# Side-chain swaps in a minibinder against holo-[acyl-carrier-protein] synthase

The starting design is a helical minibinder of 74 residues that lies mainly across the β-strands of its target, bacterial holo-[acyl-carrier-protein] synthase. All structures and binding changes described here are computed predictions, not experimental observations.

Target sequence: MIKGIGVDIVSLNRIKNNLYPLSEKILSNREKEIFNNLESERRKIEFLGGRYAFKEALFKASKNPLGFEKITLDIDEDGSPLYEDKNVLVSISHEHDYVVAFVVILEE

Starting binder sequence: SAEEESRRNKAQVAAAMEQIIEIGDRYGLDDLAEQMKEKLEDFLADPPELPKASAMRLLAALQNFARYIVSLLQ

Modelled complex:
Amino acid sequence: MIKGIGVDIVSLNRIKNNLYPLSEKILSNREKEIFNNLESERRKIEFLGGRYAFKEALFKASKNPLGFEKITLDIDEDGSPLYEDKNVLVSISHEHDYVVAFVVILEE
Amino acid sequence: SAEEESRRNKAQVAAAMEQIIEIGDRYGLDDLAEQMKEKLEDFLADPPELPKASAMRLLAALQNFARYIVSLLQ
Repeated sequence: MIKGIGVDIVSLNRIKNNLYPLSEKILSNREKEIFNNLESERRKIEFLGGRYAFKEALFKASKNPLGFEKITLDIDEDGSPLYEDKNVLVSISHEHDYVVAFVVILEE
Repeated sequence: SAEEESRRNKAQVAAAMEQIIEIGDRYGLDDLAEQMKEKLEDFLADPPELPKASAMRLLAALQNFARYIVSLLQ
């Protein structure tokens, strides 16, 4: 049964225009490690946009006011998003101009 | 023209967003419906530029999500 649902759509142009200040504000320490090691500014924009959209969607689904910098969406061996709570289903789609994130929280 | 194509592309994506709103209303997921209405307004207010390849990927993501939500409710 669905406990909560969240959705967010983020313009990557808005991410690009405020890339580094936004990264400092919303990324966790682990996410900053990934971000800083990305090979291009384009990949940094896509990563930050995805994490921002995910965290907005997660907040909407959970109503938990946990600060975004305290939330980590890691990467598994295949490069797919990895979240600590298995009841939280995450889908992130990166487009050239937009990122879409969906979060579904299932009842245990 | 490029602008006309972008408007058509945005209309297709908007239609998929409206379908998710309808799913939210139909299945009593009022939070989903309201969230998507808000993002639809934001999306339509953005500049009209949306290349076909980007629109197709957005559309696919929205359609996949719609199918997934319906599958969870059945």

The binder's second helix follows the target strand from Ile5 to Ile9. Binder Gln35 and Lys39 hydrogen-bond to its backbone, while binder Asp31 and Lys39 form salt bridges with target Lys63 and Asp8, respectively. The following loop reaches target Arg14 and Tyr98. The third helix runs from target Glu95 across a hydrophobic surface that includes target Phe102, Leu89 and Ile2.

Each design is made from the best design so far and compared with it. All swaps are in the binder, and they are carried forward only where stated.

## 1. Lysine in place of Gln35

Gln35, in the second helix, hydrogen-bonds to the backbone of target Ile5 and Val7 and rests against target Gly6, Val7 and Lys60. The swap is predicted to destabilize the complex greatly. No reliable pose emerges. Lysine cannot both donate and accept hydrogen bonds as an amide does, and its charge may be unwelcome beside target Lys60.

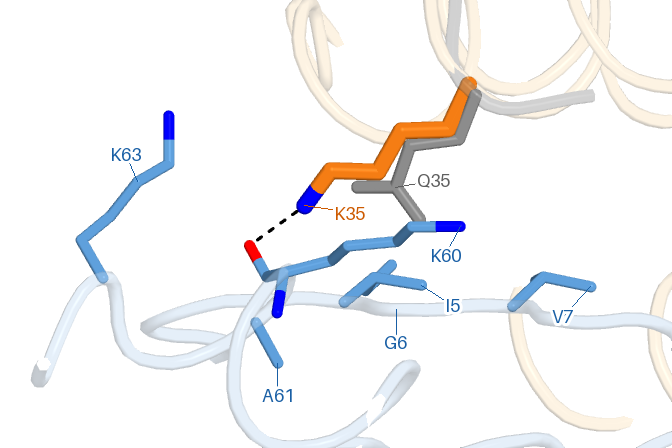
Lysine (orange) in place of Gln35 (gray), with target residues including Ile5, Val7 and Lys60 in blue. The close-ups each come from a single predicted structure, whose polar contacts are dashed; the text counts only contacts that most of the models share.

## 2. Isoleucine in place of Asp46

From the loop after the second helix, Asp46 makes a salt bridge with target Arg14 and a hydrogen bond to target Tyr98. This design is inferior by the score, and its placement on the target is uncertain. A hydrocarbon side chain can make neither polar interaction, which probably accounts for the loss.

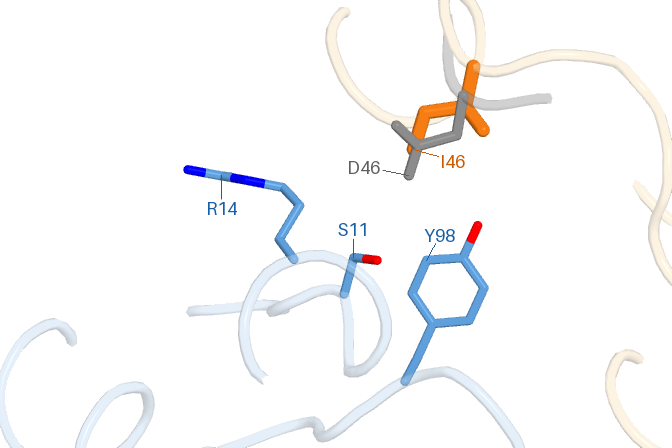
Isoleucine in place of Asp46, with target Ser11, Arg14 and Tyr98.

## 3. Leucine in place of Glu49

Glu49, in the same loop, only grazes target Asp97. Leucine here is predicted to boost binding greatly and is carried forward.

Leu49 has no persistent contact with the target. Elsewhere, binder Phe65 and Ile69 settle against target Ile5, and binder Arg57 loses its salt bridge to target Glu95. Removing a negative charge near target Asp97 may relieve repulsion, although the contacts alone do not explain so large a gain.

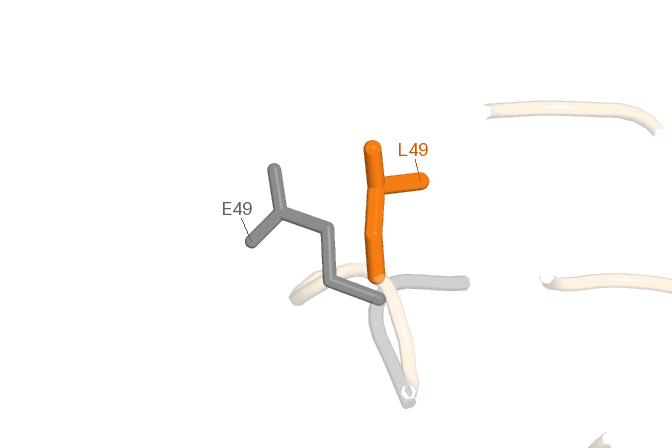
Leucine in place of Glu49, with no target residue near enough to be drawn.

## 4. Phenylalanine in place of Met36 and methionine in place of Leu73

Met36, in the second helix, lies against target Val7, while Leu73, in the third, brushes target Ile2. Together the swaps are computed to be strongly unfavorable.

Phe36 contacts target Val7 and Phe102, Met73 still only brushes target Ile2, and binder Lys39 gains packing against target Asp8. A rigid ring may fit less well than flexible methionine at position 36, but the effects of the two swaps cannot be separated.

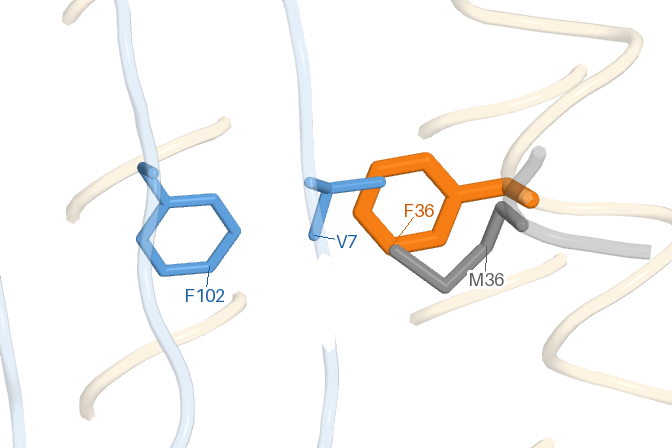
Phenylalanine in place of Met36, with target Val7 and Phe102.

## 5. Tyrosine in place of Leu62

Leu62, midway along the third helix, just reaches target Phe102. The swap is predicted to diminish binding. Tyr62 packs against target Val100 and Phe102, and binder Phe65 gains contact with target Val7. These added contacts do not explain the decline.

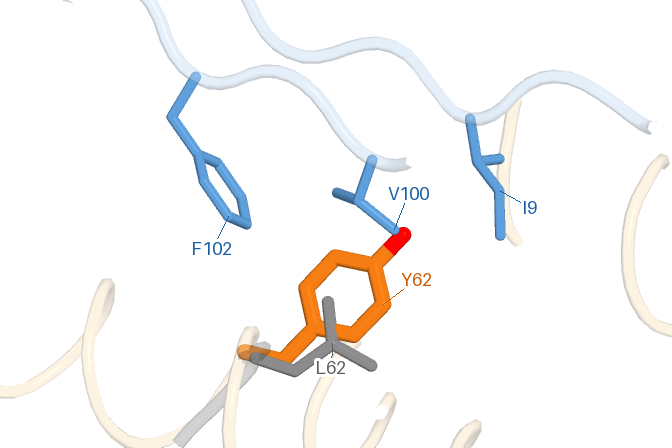
Tyrosine in place of Leu62, with target Ile9, Val100 and Phe102.

## 6. Isoleucine in place of Pro48

The loop residue Pro48 makes glancing contact with target Asn13. By the score, the isoleucine design is superior, and it becomes the best design so far, carrying both Ile48 and Leu49. Ile48 rests against target Asp97. This packing may help, as may freeing the loop from proline's backbone constraint.

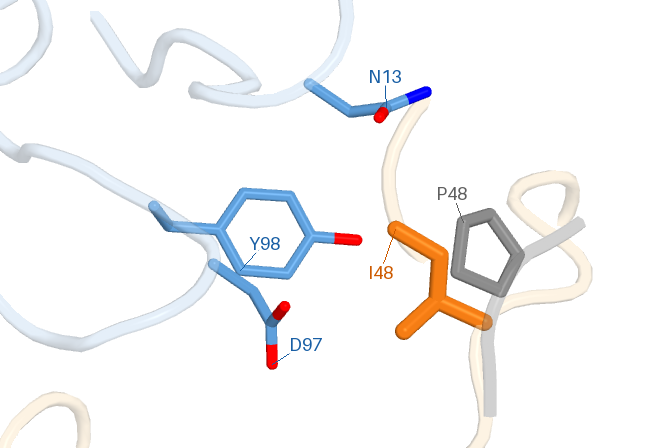
Isoleucine in place of Pro48, with target Asn13, Asp97 and Tyr98.

## 7. Tryptophan in place of Phe65

Phe65, in the third helix, sits against target Phe102. The swap is computed to be unfavorable. Trp65 keeps the same partner and gains no other, so the larger ring may be harder to accommodate against the strands while offering little in return.

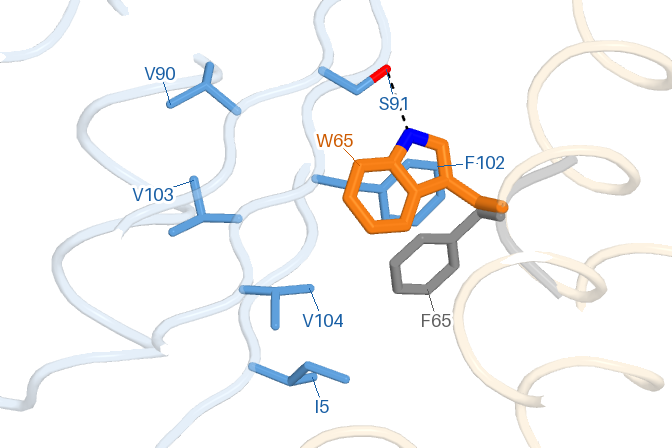
Tryptophan in place of Phe65, with target residues including Ile5, Phe102 and Val104.

## 8. Phenylalanine in place of Leu50

Leu50 leans from the loop onto target Tyr98. The resulting design is far inferior by the score. The binder shifts, Phe50 finds no lasting partner, and binder Leu58 loses its packing against target Glu95 and Tyr98. The ring apparently cannot occupy leucine's space without dislodging the neighboring part of the interface.

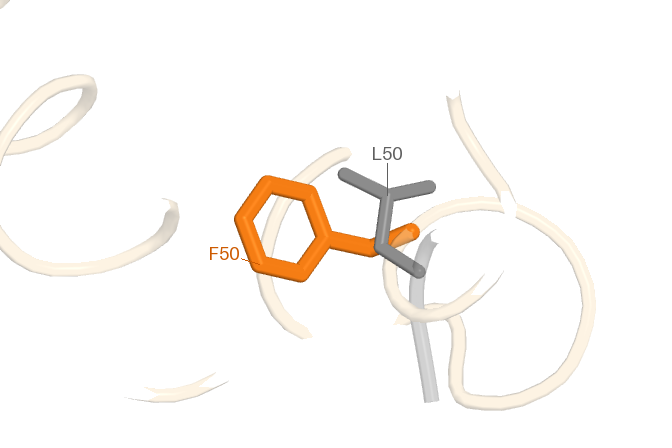
Phenylalanine in place of Leu50, with the previous binder overlaid on the new pose and no target residue near enough to be drawn.

## 9. Phenylalanine in place of Ile69

In the best design so far, Ile69 of the third helix lightly touches target Ile2, Ile5 and Val104. Phenylalanine is predicted to diminish binding sharply.

Phe69 presses against target Ile2 and Ile5, and binder Met36 reaches target Phe102, but binder Leu72 loses contact with target Ile2. The added bulk may make its own contacts at the expense of the helix's overall fit.

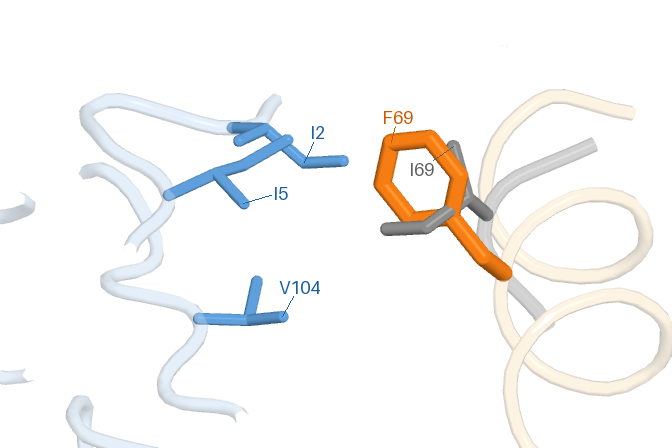
Phenylalanine in place of Ile69, with target Ile2, Ile5 and Val104.

## 10. Tyrosine in place of Leu58

Leu58, in the third helix, nestles against target Glu95 and Tyr98. This swap is computed to be highly unfavorable. The binder cannot be placed with confidence, so the new contacts are unknown. Tyrosine may simply be too long for the space that leucine fills.

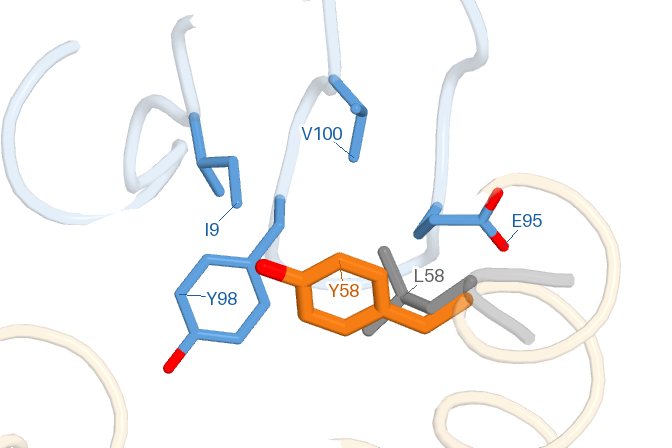
Tyrosine in place of Leu58, with target Ile9, Glu95, Tyr98 and Val100.

## 11. Lysine in place of Leu40 and tyrosine in place of Leu62

Leu40, in the second helix, has no consistent target contact, and Leu62 only skims target Phe102. The pair is predicted to stabilize the complex, and both swaps join Ile48 and Leu49 in the best design so far.

Lys40 likewise has no regular partner, while Tyr62 again lies on target Val100 and Phe102. Binder Phe43 gains packing against target Ile9, as does binder Leu73 against target Ile2. Tyr62 was unfavorable in design 5, so its contacts are an insufficient explanation. Lys40 might help the helices settle around the ring, but it is never tested alone, and Ile48 is now present too.

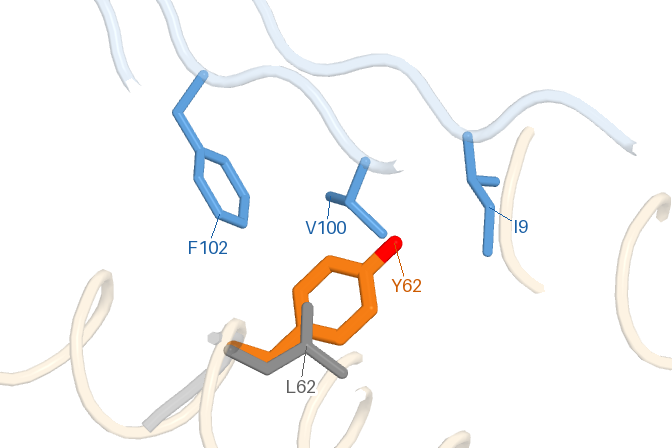
Tyrosine in place of Leu62, with target Ile9, Val100 and Phe102.

## 12. Lysine in place of Ile69

Ile69 now makes only faint contact with target Ile5 and Val104. Lysine is predicted to destabilize the complex severely, and no dependable pose results. Burying a charge against these hydrophobic residues is probably costly. Together with design 9, this suggests that the position needs a side chain both nonpolar and modest in size.

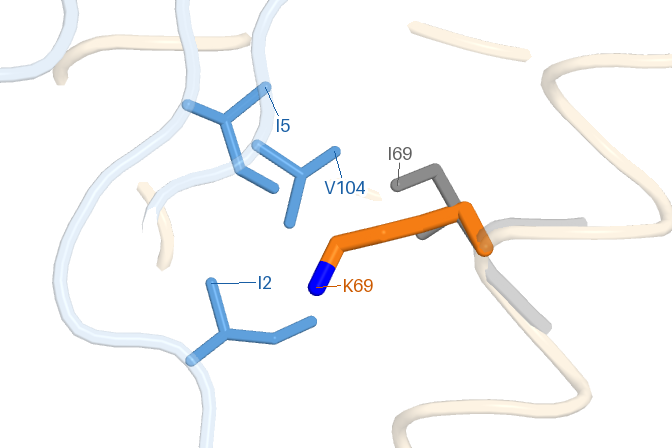
Lysine in place of Ile69, with target Ile2, Ile5 and Val104.

## 13. Methionine in place of Tyr68

Tyr68, in the third helix, rests on target Leu89. The design is about equal by the score, and tyrosine stays. Met68 only grazes target Val104, binder Leu72 gains contact with target Leu106, and binder Phe65 loses its packing against target Ile5. The gains and losses may roughly cancel.

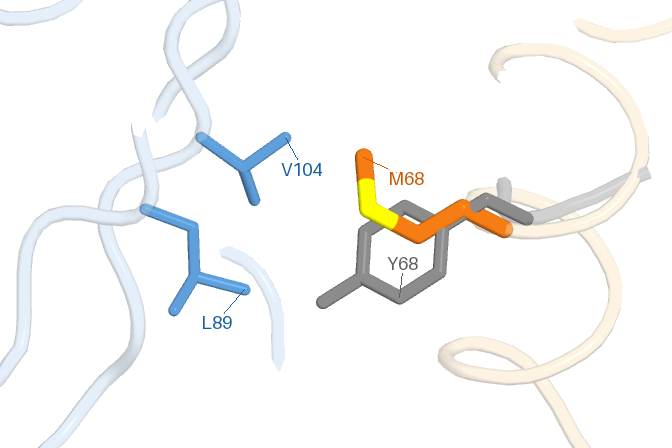
Methionine in place of Tyr68, with target Leu89 and Val104.

## 14. Glutamine in place of Leu72

Near the end of the third helix, Leu72 lies against target Ile2. Glutamine makes the design much inferior by the score.

Gln72 still contacts target Ile2, and binder Ala61, Tyr68 and Ile69 gain packing against target Phe102, Val104 and Ile5, respectively. However, packing is lost between binder Leu73 and target Ile2, and between binder Gln35 and target Val7. A polar amide is probably a poor cover for this hydrophobic patch, even when it reaches it.

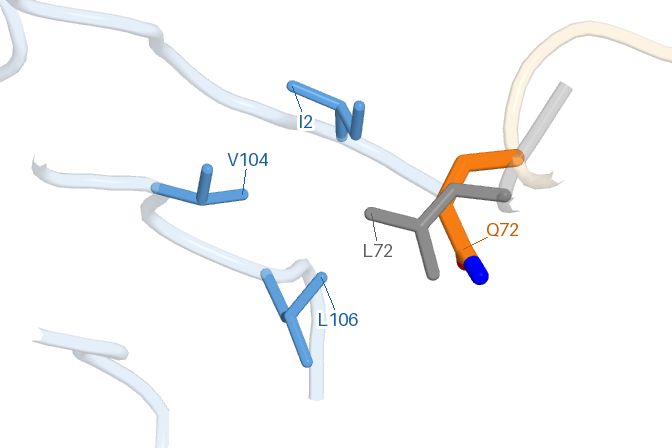
Glutamine in place of Leu72, with target Ile2, Val104 and Leu106.

## 15. Glycine in place of Ala15

Ala15, in the first helix, makes no sustained contact with the target. Predicted binding is essentially unchanged, and alanine is kept. Gly15 has no steady partner either, although binder Asp46 gains packing against target Tyr98. Glycine generally weakens helices, but any such cost here seems not to reach the interface.

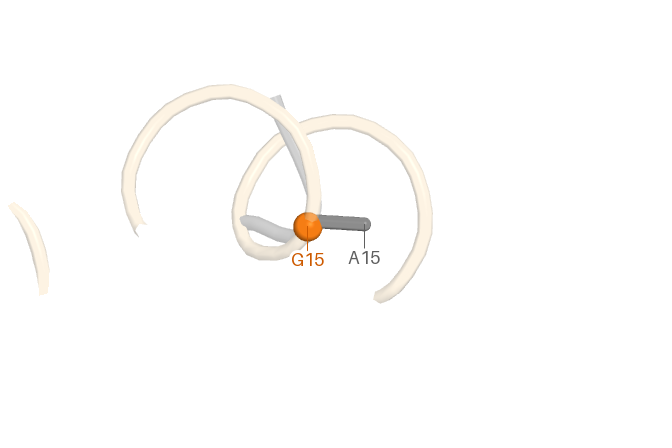
Glycine in place of Ala15, with no target residue near enough to be drawn.

## 16. Tyrosine in place of Phe65

In the best design so far, Phe65 contacts target Ile5, Val7, Phe102 and Val104. The added hydroxyl is computed to be very unfavorable.

Tyr65 keeps only target Phe102 from that group and adds target Val100. Binder Tyr68 and Ile69 gain contact with target Phe102 as binder Tyr62 loses it. Ile69 also meets target Ile5, and binder Gln35 stops packing against target Val7. The ring may move to avoid burying its hydroxyl. As with tryptophan, a larger and more polar aromatic seems to suit this site less well.

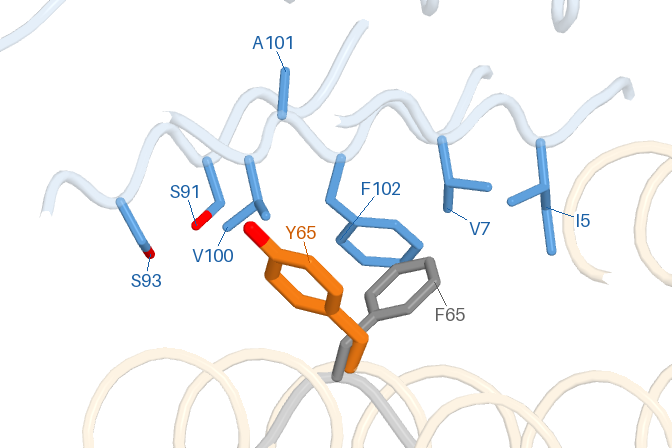
Tyrosine in place of Phe65, with target residues including Ile5, Val7, Val100 and Phe102.

## 17. Phenylalanine in place of Leu29

Leu29, in the loop before the second helix, now scarcely reaches target Ile5. The swap is computed to be roughly neutral and is not kept.

Phe29 packs against target Ile2 and Ile5, and binder Asp31, Ala61 and Ile69 gain packing against target Lys63, Phe102 and Ile5, respectively. Binder Gln35, however, loses its hydrogen bonds to the target backbone and its packing against target Val7. The new packing plausibly just offsets these losses.

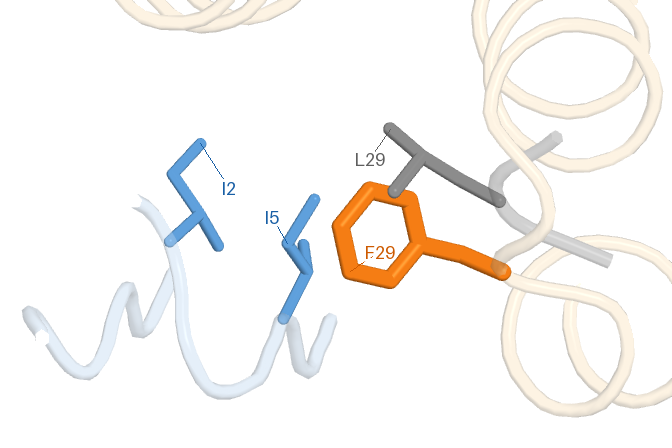
Phenylalanine in place of Leu29, with target Ile2 and Ile5.

## The final design and what the target favors

The best design overall is design 11, which carries Lys40, Ile48, Leu49 and Tyr62. It is far superior to the starting design by the score, and its interface is predicted with confidence.

Final binder sequence: SAEEESRRNKAQVAAAMEQIIEIGDRYGLDDLAEQMKEKKEDFLADPILLPKASAMRLLAAYQNFARYIVSLLQ

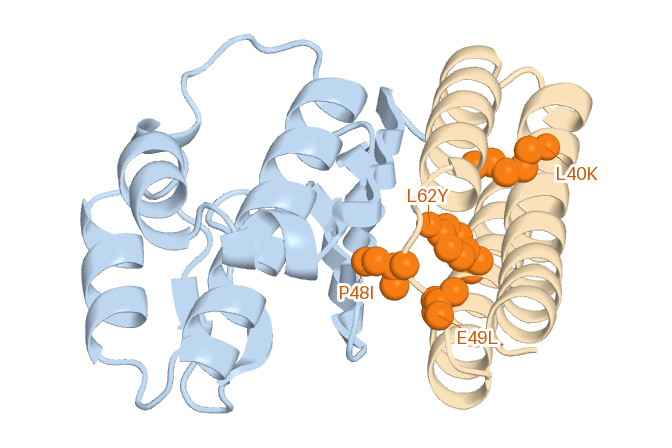
The whole final complex, with the target in pale blue, the binder in pale orange and the side chains that differ from the start as orange spheres.

The predictions favor a binder that combines polar anchors with closely fitted hydrophobic side chains. The anchors are an amide at position 35, bonded to the backbone of target Ile5 and Val7, and aspartate at 46, bonded to target Tyr98. The salt bridges of binder Asp31 and Lys39 persist but are not tested by any swap.

For packing, the predictions favor leucines at binder positions 50 and 58 against target Tyr98, phenylalanine at 65 on the patch around target Phe102, and aliphatic residues at 69 and 72 toward target Ile5 and Ile2. The loop near target Asp97 fares better with nonpolar Ile48 and Leu49 than with proline and glutamate. Tyrosine at 62 is favored only in the design that also has Lys40 and Ile48, while positions 15, 29 and 68 tolerate the swaps tried.

The changes to avoid, according to the predictions, are lysine at 35 or 69, a nonpolar residue at 46, aromatic rings at 50, 58 or 69, a larger or hydroxylated ring at 65, and a polar amide at 72. On this surface, extra contacts from a bulkier side chain are by themselves a poor guide to predicted binding.